The target is a DUF4102 domain-containing protein from Enterobacteriaceae.

Target sequence: MALTDLAIRHARLLGKAYRLSDCHGLYIQVNPSGSKLWYLKFRFGNKKNRMALGPYPLISLVLAREKQADRRRLILEGINPAEKRREEKRGGEPLYTLSPWRANGSPAT

Starting nanobody, numbered sequentially along the chain: QVQLVETGGGLVQPGGSLRLSCTASGFDASLYTSTWYRQAPGKQRELVAVISSSGGITNYTDSVRGRFTISRDNTKNMVYLQMNSLKPEDTAVYYCNVGNLDSWGQGTQVTVSS

Folding the sequences together gives this model.
Amino acid sequence: MALTDLAIRHARLLGKAYRLSDCHGLYIQVNPSGSKLWYLKFRFGNKKNRMALGPYPLISLVLAREKQADRRRLILEGINPAEKRREEKRGGEPLYTLSPWRANGSPAT
Amino acid sequence: QVQLVETGGGLVQPGGSLRLSCTASGFDASLYTSTWYRQAPGKQRELVAVISSSGGITNYTDSVRGRFTISRDNTKNMVYLQMNSLKPEDTAVYYCNVGNLDSWGQGTQVTVSS
Repeated sequence: MALTDLAIRHARLLGKAYRLSDCHGLYIQVNPSGSKLWYLKFRFGNKKNRMALGPYPLISLVLAREKQADRRRLILEGINPAEKRREEKRGGEPLYTLSPWRANGSPAT
Repeated sequence: QVQLVETGGGLVQPGGSLRLSCTASGFDASLYTSTWYRQAPGKQRELVAVISSSGGITNYTDSVRGRFTISRDNTKNMVYLQMNSLKPEDTAVYYCNVGNLDSWGQGTQVTVSS
């Protein structure tokens, strides 16, 4: 069953983190602290991937679903969502390559 | 060749304003959600503001609500962040993301200091 905003708002806090699933790999993780974080599971090549989409309610159910649809749309448009632009050397002004490059994940924390 | 370029950062005094721009090339950004993130030194990247593809739905993290405004100009393939009433705690590198791509630009530095 697809999620509802009511179900998310009324989700019980447990002693362990747990997930409430929507569709197409979208789910929300409910943490014991009360925080709720959106994630998207997807496959690229033969590998399973997961990406964070942001916290609820900042990212609403509607926006989370739009973000999930963004990934599907990128694939349909032939855009590799995992492509990563090459980092420029140190210095102030960016220089960009005109070629695509491959990337895993976001910048280091 | 998908690219995102953030510009408009700088050094500003508390209470000042800056407008950040995110230019997308190599794809039609108007089809996708867009998000501004920021990362201060030694901290995790945090979500600041989000805008729907049409621009009709926006939201903000609590610390910037009322001071920052996200917007987009789909005819120019651009996303903006207007930052007013800047505080030292807003100091960070700001990144845009369009379509939840795993690609990140270099970001634009915003420094707010007295």

All structures and shifts in binding described here were predicted by computation, and none was checked by experiment.

Trial 1 made Y32R+T33D in CDR1 of the starting design, and the variant was expected to be a much weaker binder. The binder's Y32 had rested against target D70, R73 and L74, while its T33 had hydrogen-bonded to D70 and lain against E66 and K67. The variant could not be placed reliably. Repulsion was a plausible cause, with a new arginine near target R73 and a new aspartate near target D70.

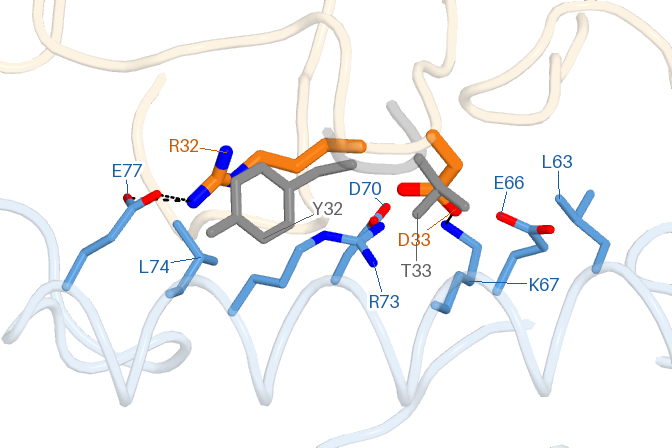
Y32R+T33D near target E66, K67, D70 and R73, with old side chains gray, new ones orange and target residues blue. Only one of the repeated predictions is pictured each time, with dashes for its possible hydrogen bonds; the text follows the consensus of the predictions, so the two can differ.

Trial 2, L31P+Y32G, was predicted to weaken binding. The binder's L31 had packed against target R73 and made a backbone hydrogen bond to it, whereas proline kept no lasting contact. Glycine only grazed target D70, leaving nothing in place of the tyrosine ring. The binder shifted, and its T33 traded a hydrogen bond to target D70 for one to E66.

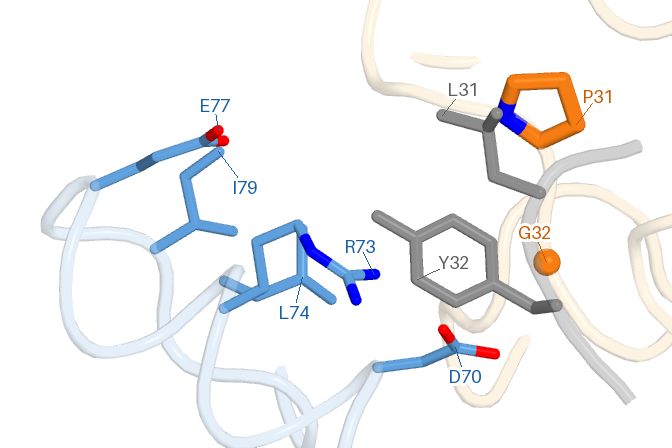
L31P+Y32G near target D70, R73 and L74.

Trial 3 combined Y32R+D102Y and was strongly disfavored by the calculation. The binder's R32 formed a salt bridge with target E77 but sat close to the like charge of R73. In CDR3, D102 had made a salt bridge to target R71 and a backbone hydrogen bond to P81, and tyrosine replaced both with packing on M51. The new ion pair apparently could not offset these costs.

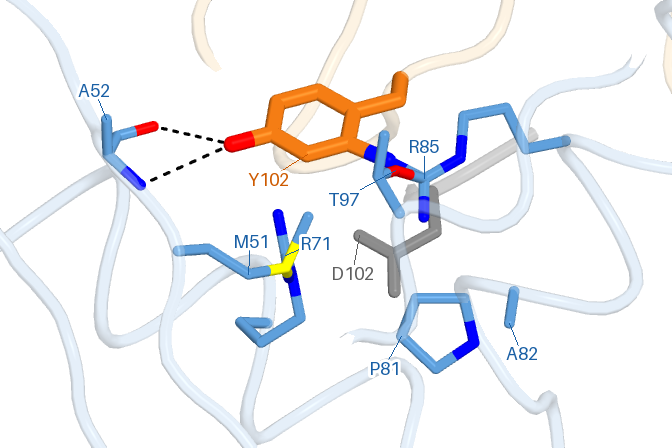
D102Y near target M51, R71 and P81.

In trial 4, Y32W+N59G was predicted to diminish binding. Tryptophan kept the tyrosine's target partners, D70, R73 and L74. In CDR2, however, N59 had hydrogen-bonded to the backbone of target P57 and L58, and glycine merely brushed L58 and L63. Losing that anchor may have mattered, although the bulkier ring could also have caused the accompanying shift in pose.

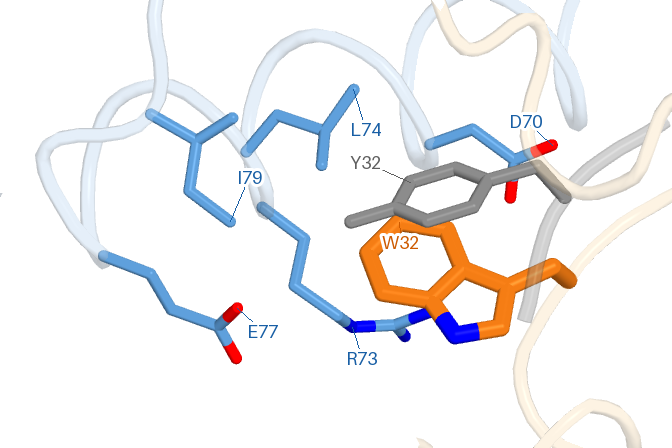
Y32W near target D70, R73 and L74.

Trial 5, F27V+G99N, was predicted to weaken binding sharply. The binder's F27 had leaned on target I79, and G99 had lain just within reach of D70 and L74. No dependable pose emerged, so there were no new contacts to explain the result.

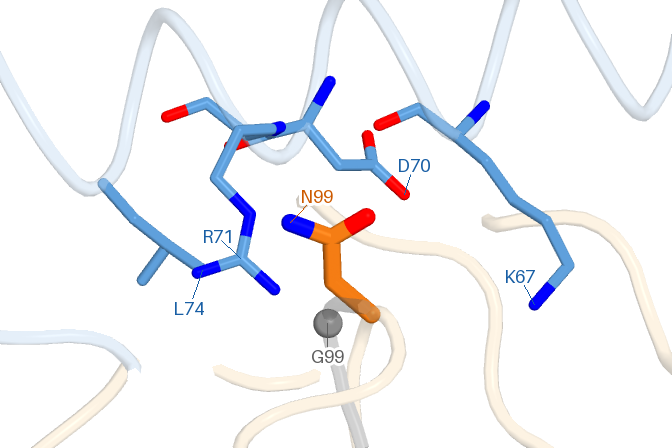
G99N near target K67, D70, R71 and L74.

Trial 6 introduced Y32K+T33I, giving what was expected to be a far weaker binder. The lysine paired with target E77 but gave up the packing on R73. The isoleucine packed on target L63 and K67 and kept the backbone hydrogen bond to D70, but it lacked the hydroxyl for threonine's second bond. This suggested that extra hydrophobic bulk was a poor substitute for that polar contact.

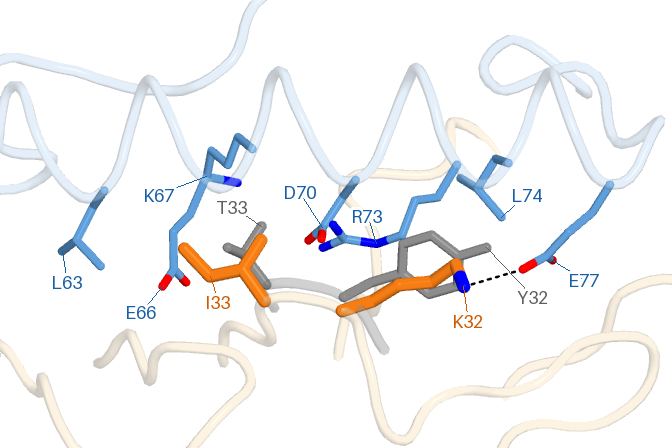
Y32K+T33I near target L63, K67, D70 and E77.

Trial 7, G99T+S103N in CDR3, was predicted to leave binding about the same, and the starting design remained the running best. Threonine added hydrogen bonds to target D70 and R71. Asparagine lost the serine's contacts with target E83 and K84, and the binder's T35 lost its hydrogen bond to K67 as the pose moved. Gains and losses seemed to cancel.

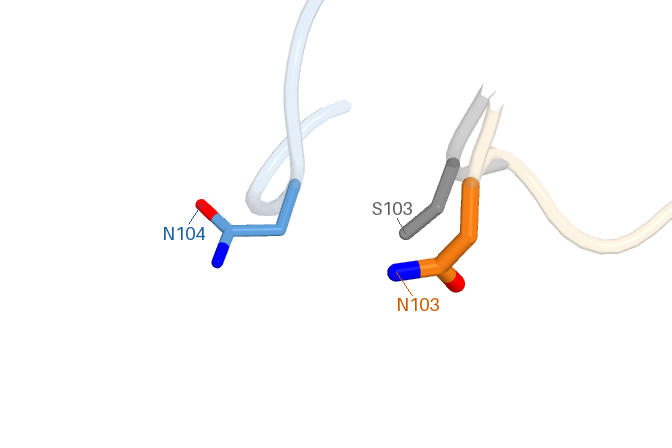
S103N near target N104, with the old binder laid onto the new pose.

In trial 8, the pair S53K+G99Q was heavily disfavored by the calculation. Both original residues had made only glancing contact, S53 with target E66 and G99 with D70 and L74. The variant had no reliable pose. A long glutamine might have crowded the target helix where glycine had fitted, but its effect could not be separated from the lysine's.

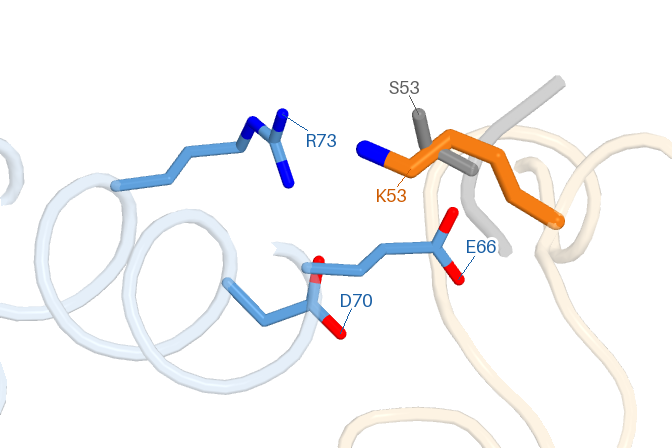
S53K near target E66, D70 and R73.

Trial 9 made N100P+L101F, which was predicted to diminish binding greatly. The binder's N100 had packed on target M51 and hydrogen-bonded to K67 and R71, while proline only packed on L74. The binder's L101 had covered that same L74, but phenylalanine ended up skimming K84. Proline has a constrained backbone and no amide hydrogen, so it may have reshaped CDR3. The binder's Y32 also lost its hold on target R73 and L74.

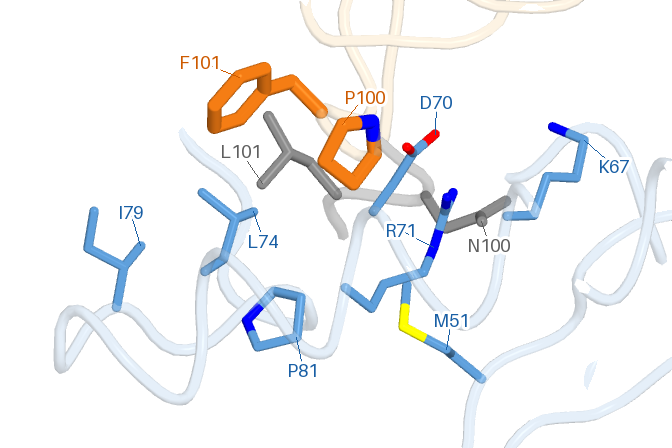
N100P+L101F near target M51, K67, R71 and L74.

Trial 10, T33R+N100Q, was expected to yield a much weaker binder. It replaced two short polar residues, which had hydrogen-bonded to target D70 and K67 respectively, with longer ones. No trustworthy pose resulted. Both sites lay close against the target helix, so the added length may have been hard to accommodate.

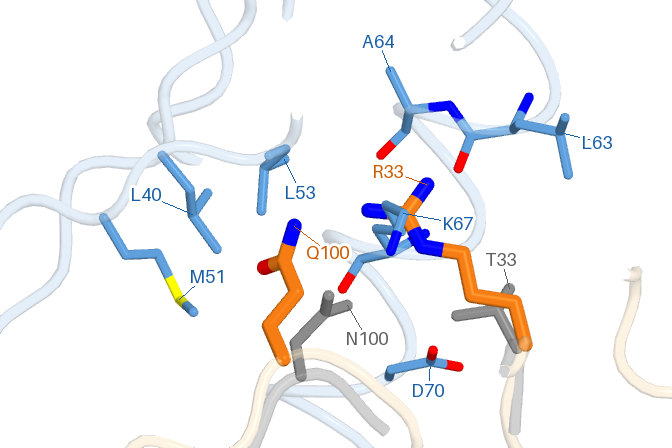
T33R+N100Q near target M51, K67 and D70, with the variant laid onto the earlier design's pose.

In trial 11, Y32Q+D102V was predicted to weaken binding. Glutamine retained contact with target D70 and L74 but not R73. Valine packed on target M51 and A82, giving up the aspartate's salt bridge to R71 and backbone bond to P81. Either loss could have contributed.

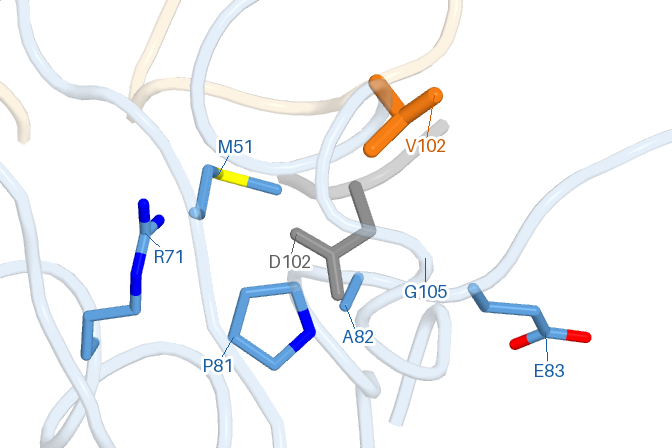
D102V near target M51, R71, P81 and A82.

Trial 12, F27M+S53R, was predicted to strengthen binding and became the running best. Methionine lightly touched target L74 instead of packing on I79. Where serine had hardly reached target E66, the binder's R53 made a backbone hydrogen bond to it, although its charge lay near target R73. Firmer contact with E66 may have helped, but neither change was tested alone. The gain came despite the binder's T35 and S103 losing their hydrogen bonds to the target.

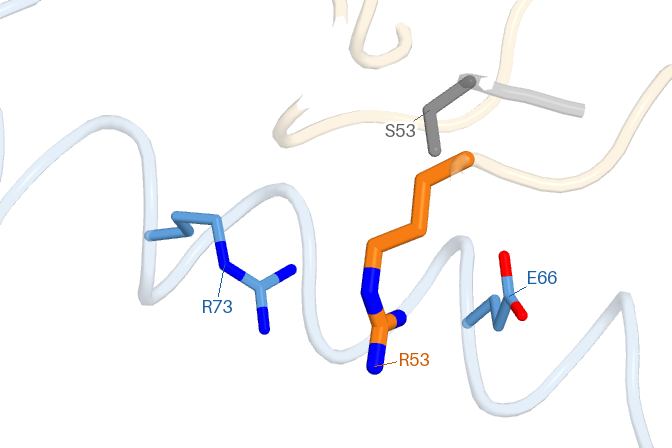
S53R near target E66 and R73.

Trial 13 added T58S+L101S to that design, was favored by the calculation and was carried forward. Binder position 58 had no lasting target contact before or after, and serine at 101 still lay against target L74. Elsewhere, the binder's T35 regained its hydrogen bond to target K67, and D102 gained contacts with P81 and A82. The benefit may have been indirect, with a smaller side chain letting CDR3 settle.

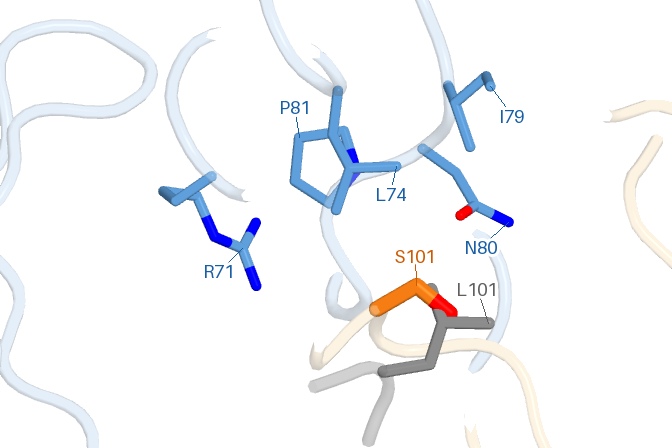
L101S near target R71, L74, I79 and P81.

In trial 14, A29S+V50P was predicted to boost binding further, and it became the running best. Neither residue at binder position 29 made steady contact. In CDR2, V50 had packed on target I59 and L63, and proline kept both while adding L58. Its compact ring plausibly suited this hydrophobic patch, although the serine could have contributed. The pose shifted, and the binder's D102 lost its hydrogen bond to target A82.

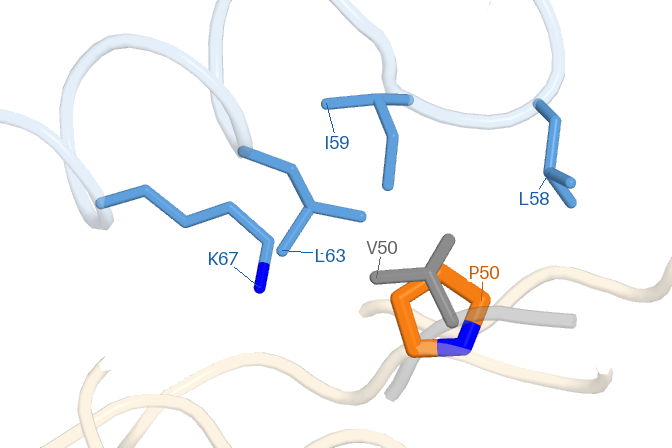
V50P near target L58, I59 and L63.

Trial 15 made T35P+D102E on this running best and was predicted to weaken binding greatly. Glutamate packed on target P81, which the aspartate by then only brushed. Proline lost the threonine's hydrogen bond to target K67, and the binder's R45 came away from target W101. Since the running best had earlier improved without that hydrogen bond, distortion of the binder's strand by proline seemed a likelier cause.

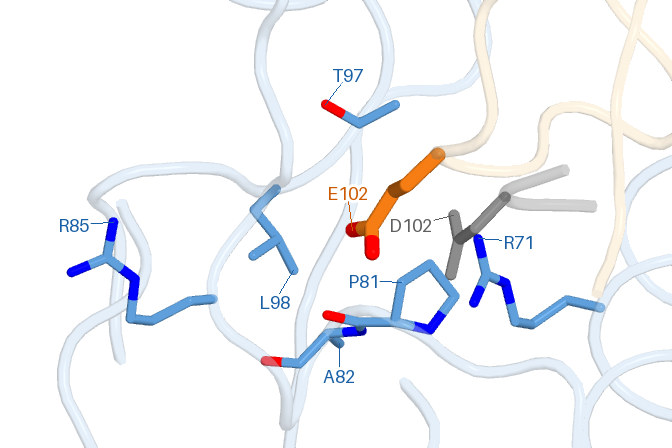
D102E near target R71, P81 and A82.

Trial 16, Y32W+N100D, was strongly disfavored by the calculation. Tryptophan again kept contact with target D70, R73 and L74. The binder's N100 made only light contacts in the running best, and aspartate gained a salt bridge to target K67 and a backbone hydrogen bond to R71. Yet the binder moved, its V2 and M27 left target I79, and T33 stopped packing on D70. The local gains apparently came at the expense of the wider fit.

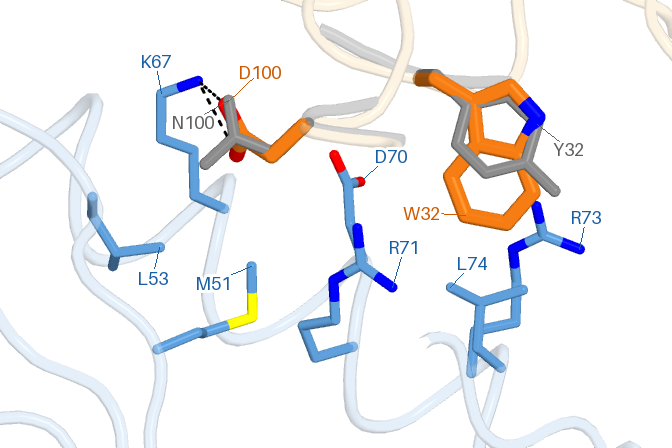
Y32W+N100D near target K67, D70, R71 and R73, with the old binder laid onto the new pose.

Trial 17, T35M+G99S, was expected to give a far weaker binder. Serine formed hydrogen bonds to target D70 and R71, while methionine lost the bond to K67. Again the binder shifted, losing its packing on target I79. Because threonine at 99 had been tolerated in trial 7, the bulky methionine was the more suspect change, though the backgrounds differed.

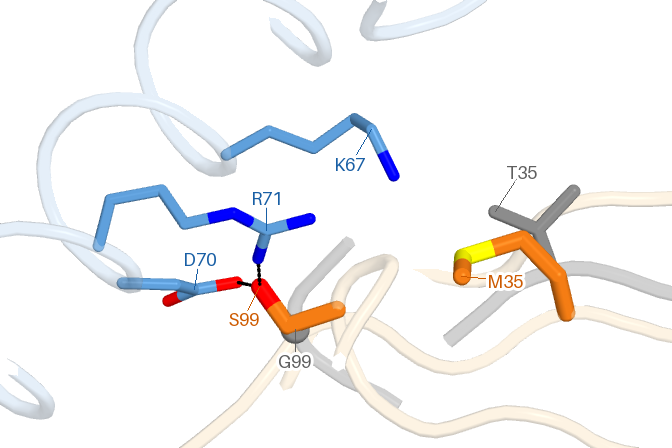
T35M+G99S near target K67, D70 and R71.

The best design overall came from trial 14 and carried F27M+A29S+V50P+S53R+T58S+L101S. It was expected to be a much stronger binder than the start, and its interface was modelled with confidence.

Final sequence: QVQLVETGGGLVQPGGSLRLSCTASGMDSSLYTSTWYRQAPGKQRELVAPISRSGGISNYTDSVRGRFTISRDNTKNMVYLQMNSLKPEDTAVYYCNVGNSDSWGQGTQVTVSS

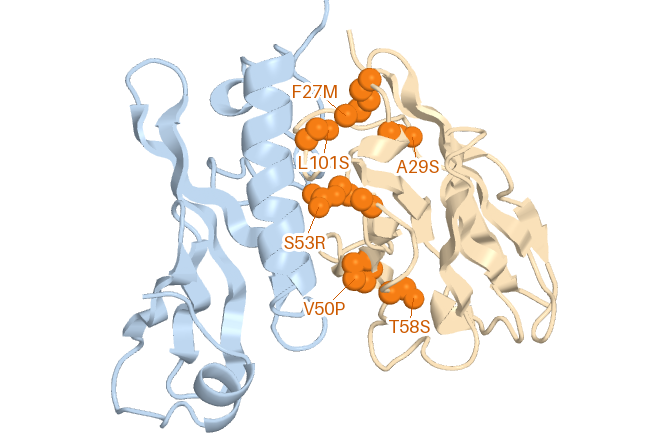
The whole final complex, with the target pale blue, the binder pale orange and side chains that differ from the start as orange spheres.

The predictions favored a binder that covered the target helix from V62 to L74 and the loops beside it. On the helix, the binder's Y32 spread its ring over D70, R73 and L74, with L31 also against R73. The short hydroxyl side chains of T33 and T35 bonded to target D70 and K67, and R53 formed a salt bridge with E66 in the final model. Target L58, I59, V62 and L63 suited compact hydrophobic partners, supplied by the binder's L47, P50 and I57, while N59 bonded to the adjacent backbone. The binder's V2 and M27 covered target I79, a small S101 sufficed against L74, and framework Y37, R45 and W104 gathered around target W101.

The calculation disfavored every variant that replaced the binder's Y32, T33, T35, N59, N100 or D102, and those with asparagine or glutamine at 99. Because changes always came in pairs, these were cautions rather than verdicts on single residues. Overall, the predictions favored keeping the close fit along the helix and avoiding new salt bridges or hydrogen bonds that came at the cost of existing packing.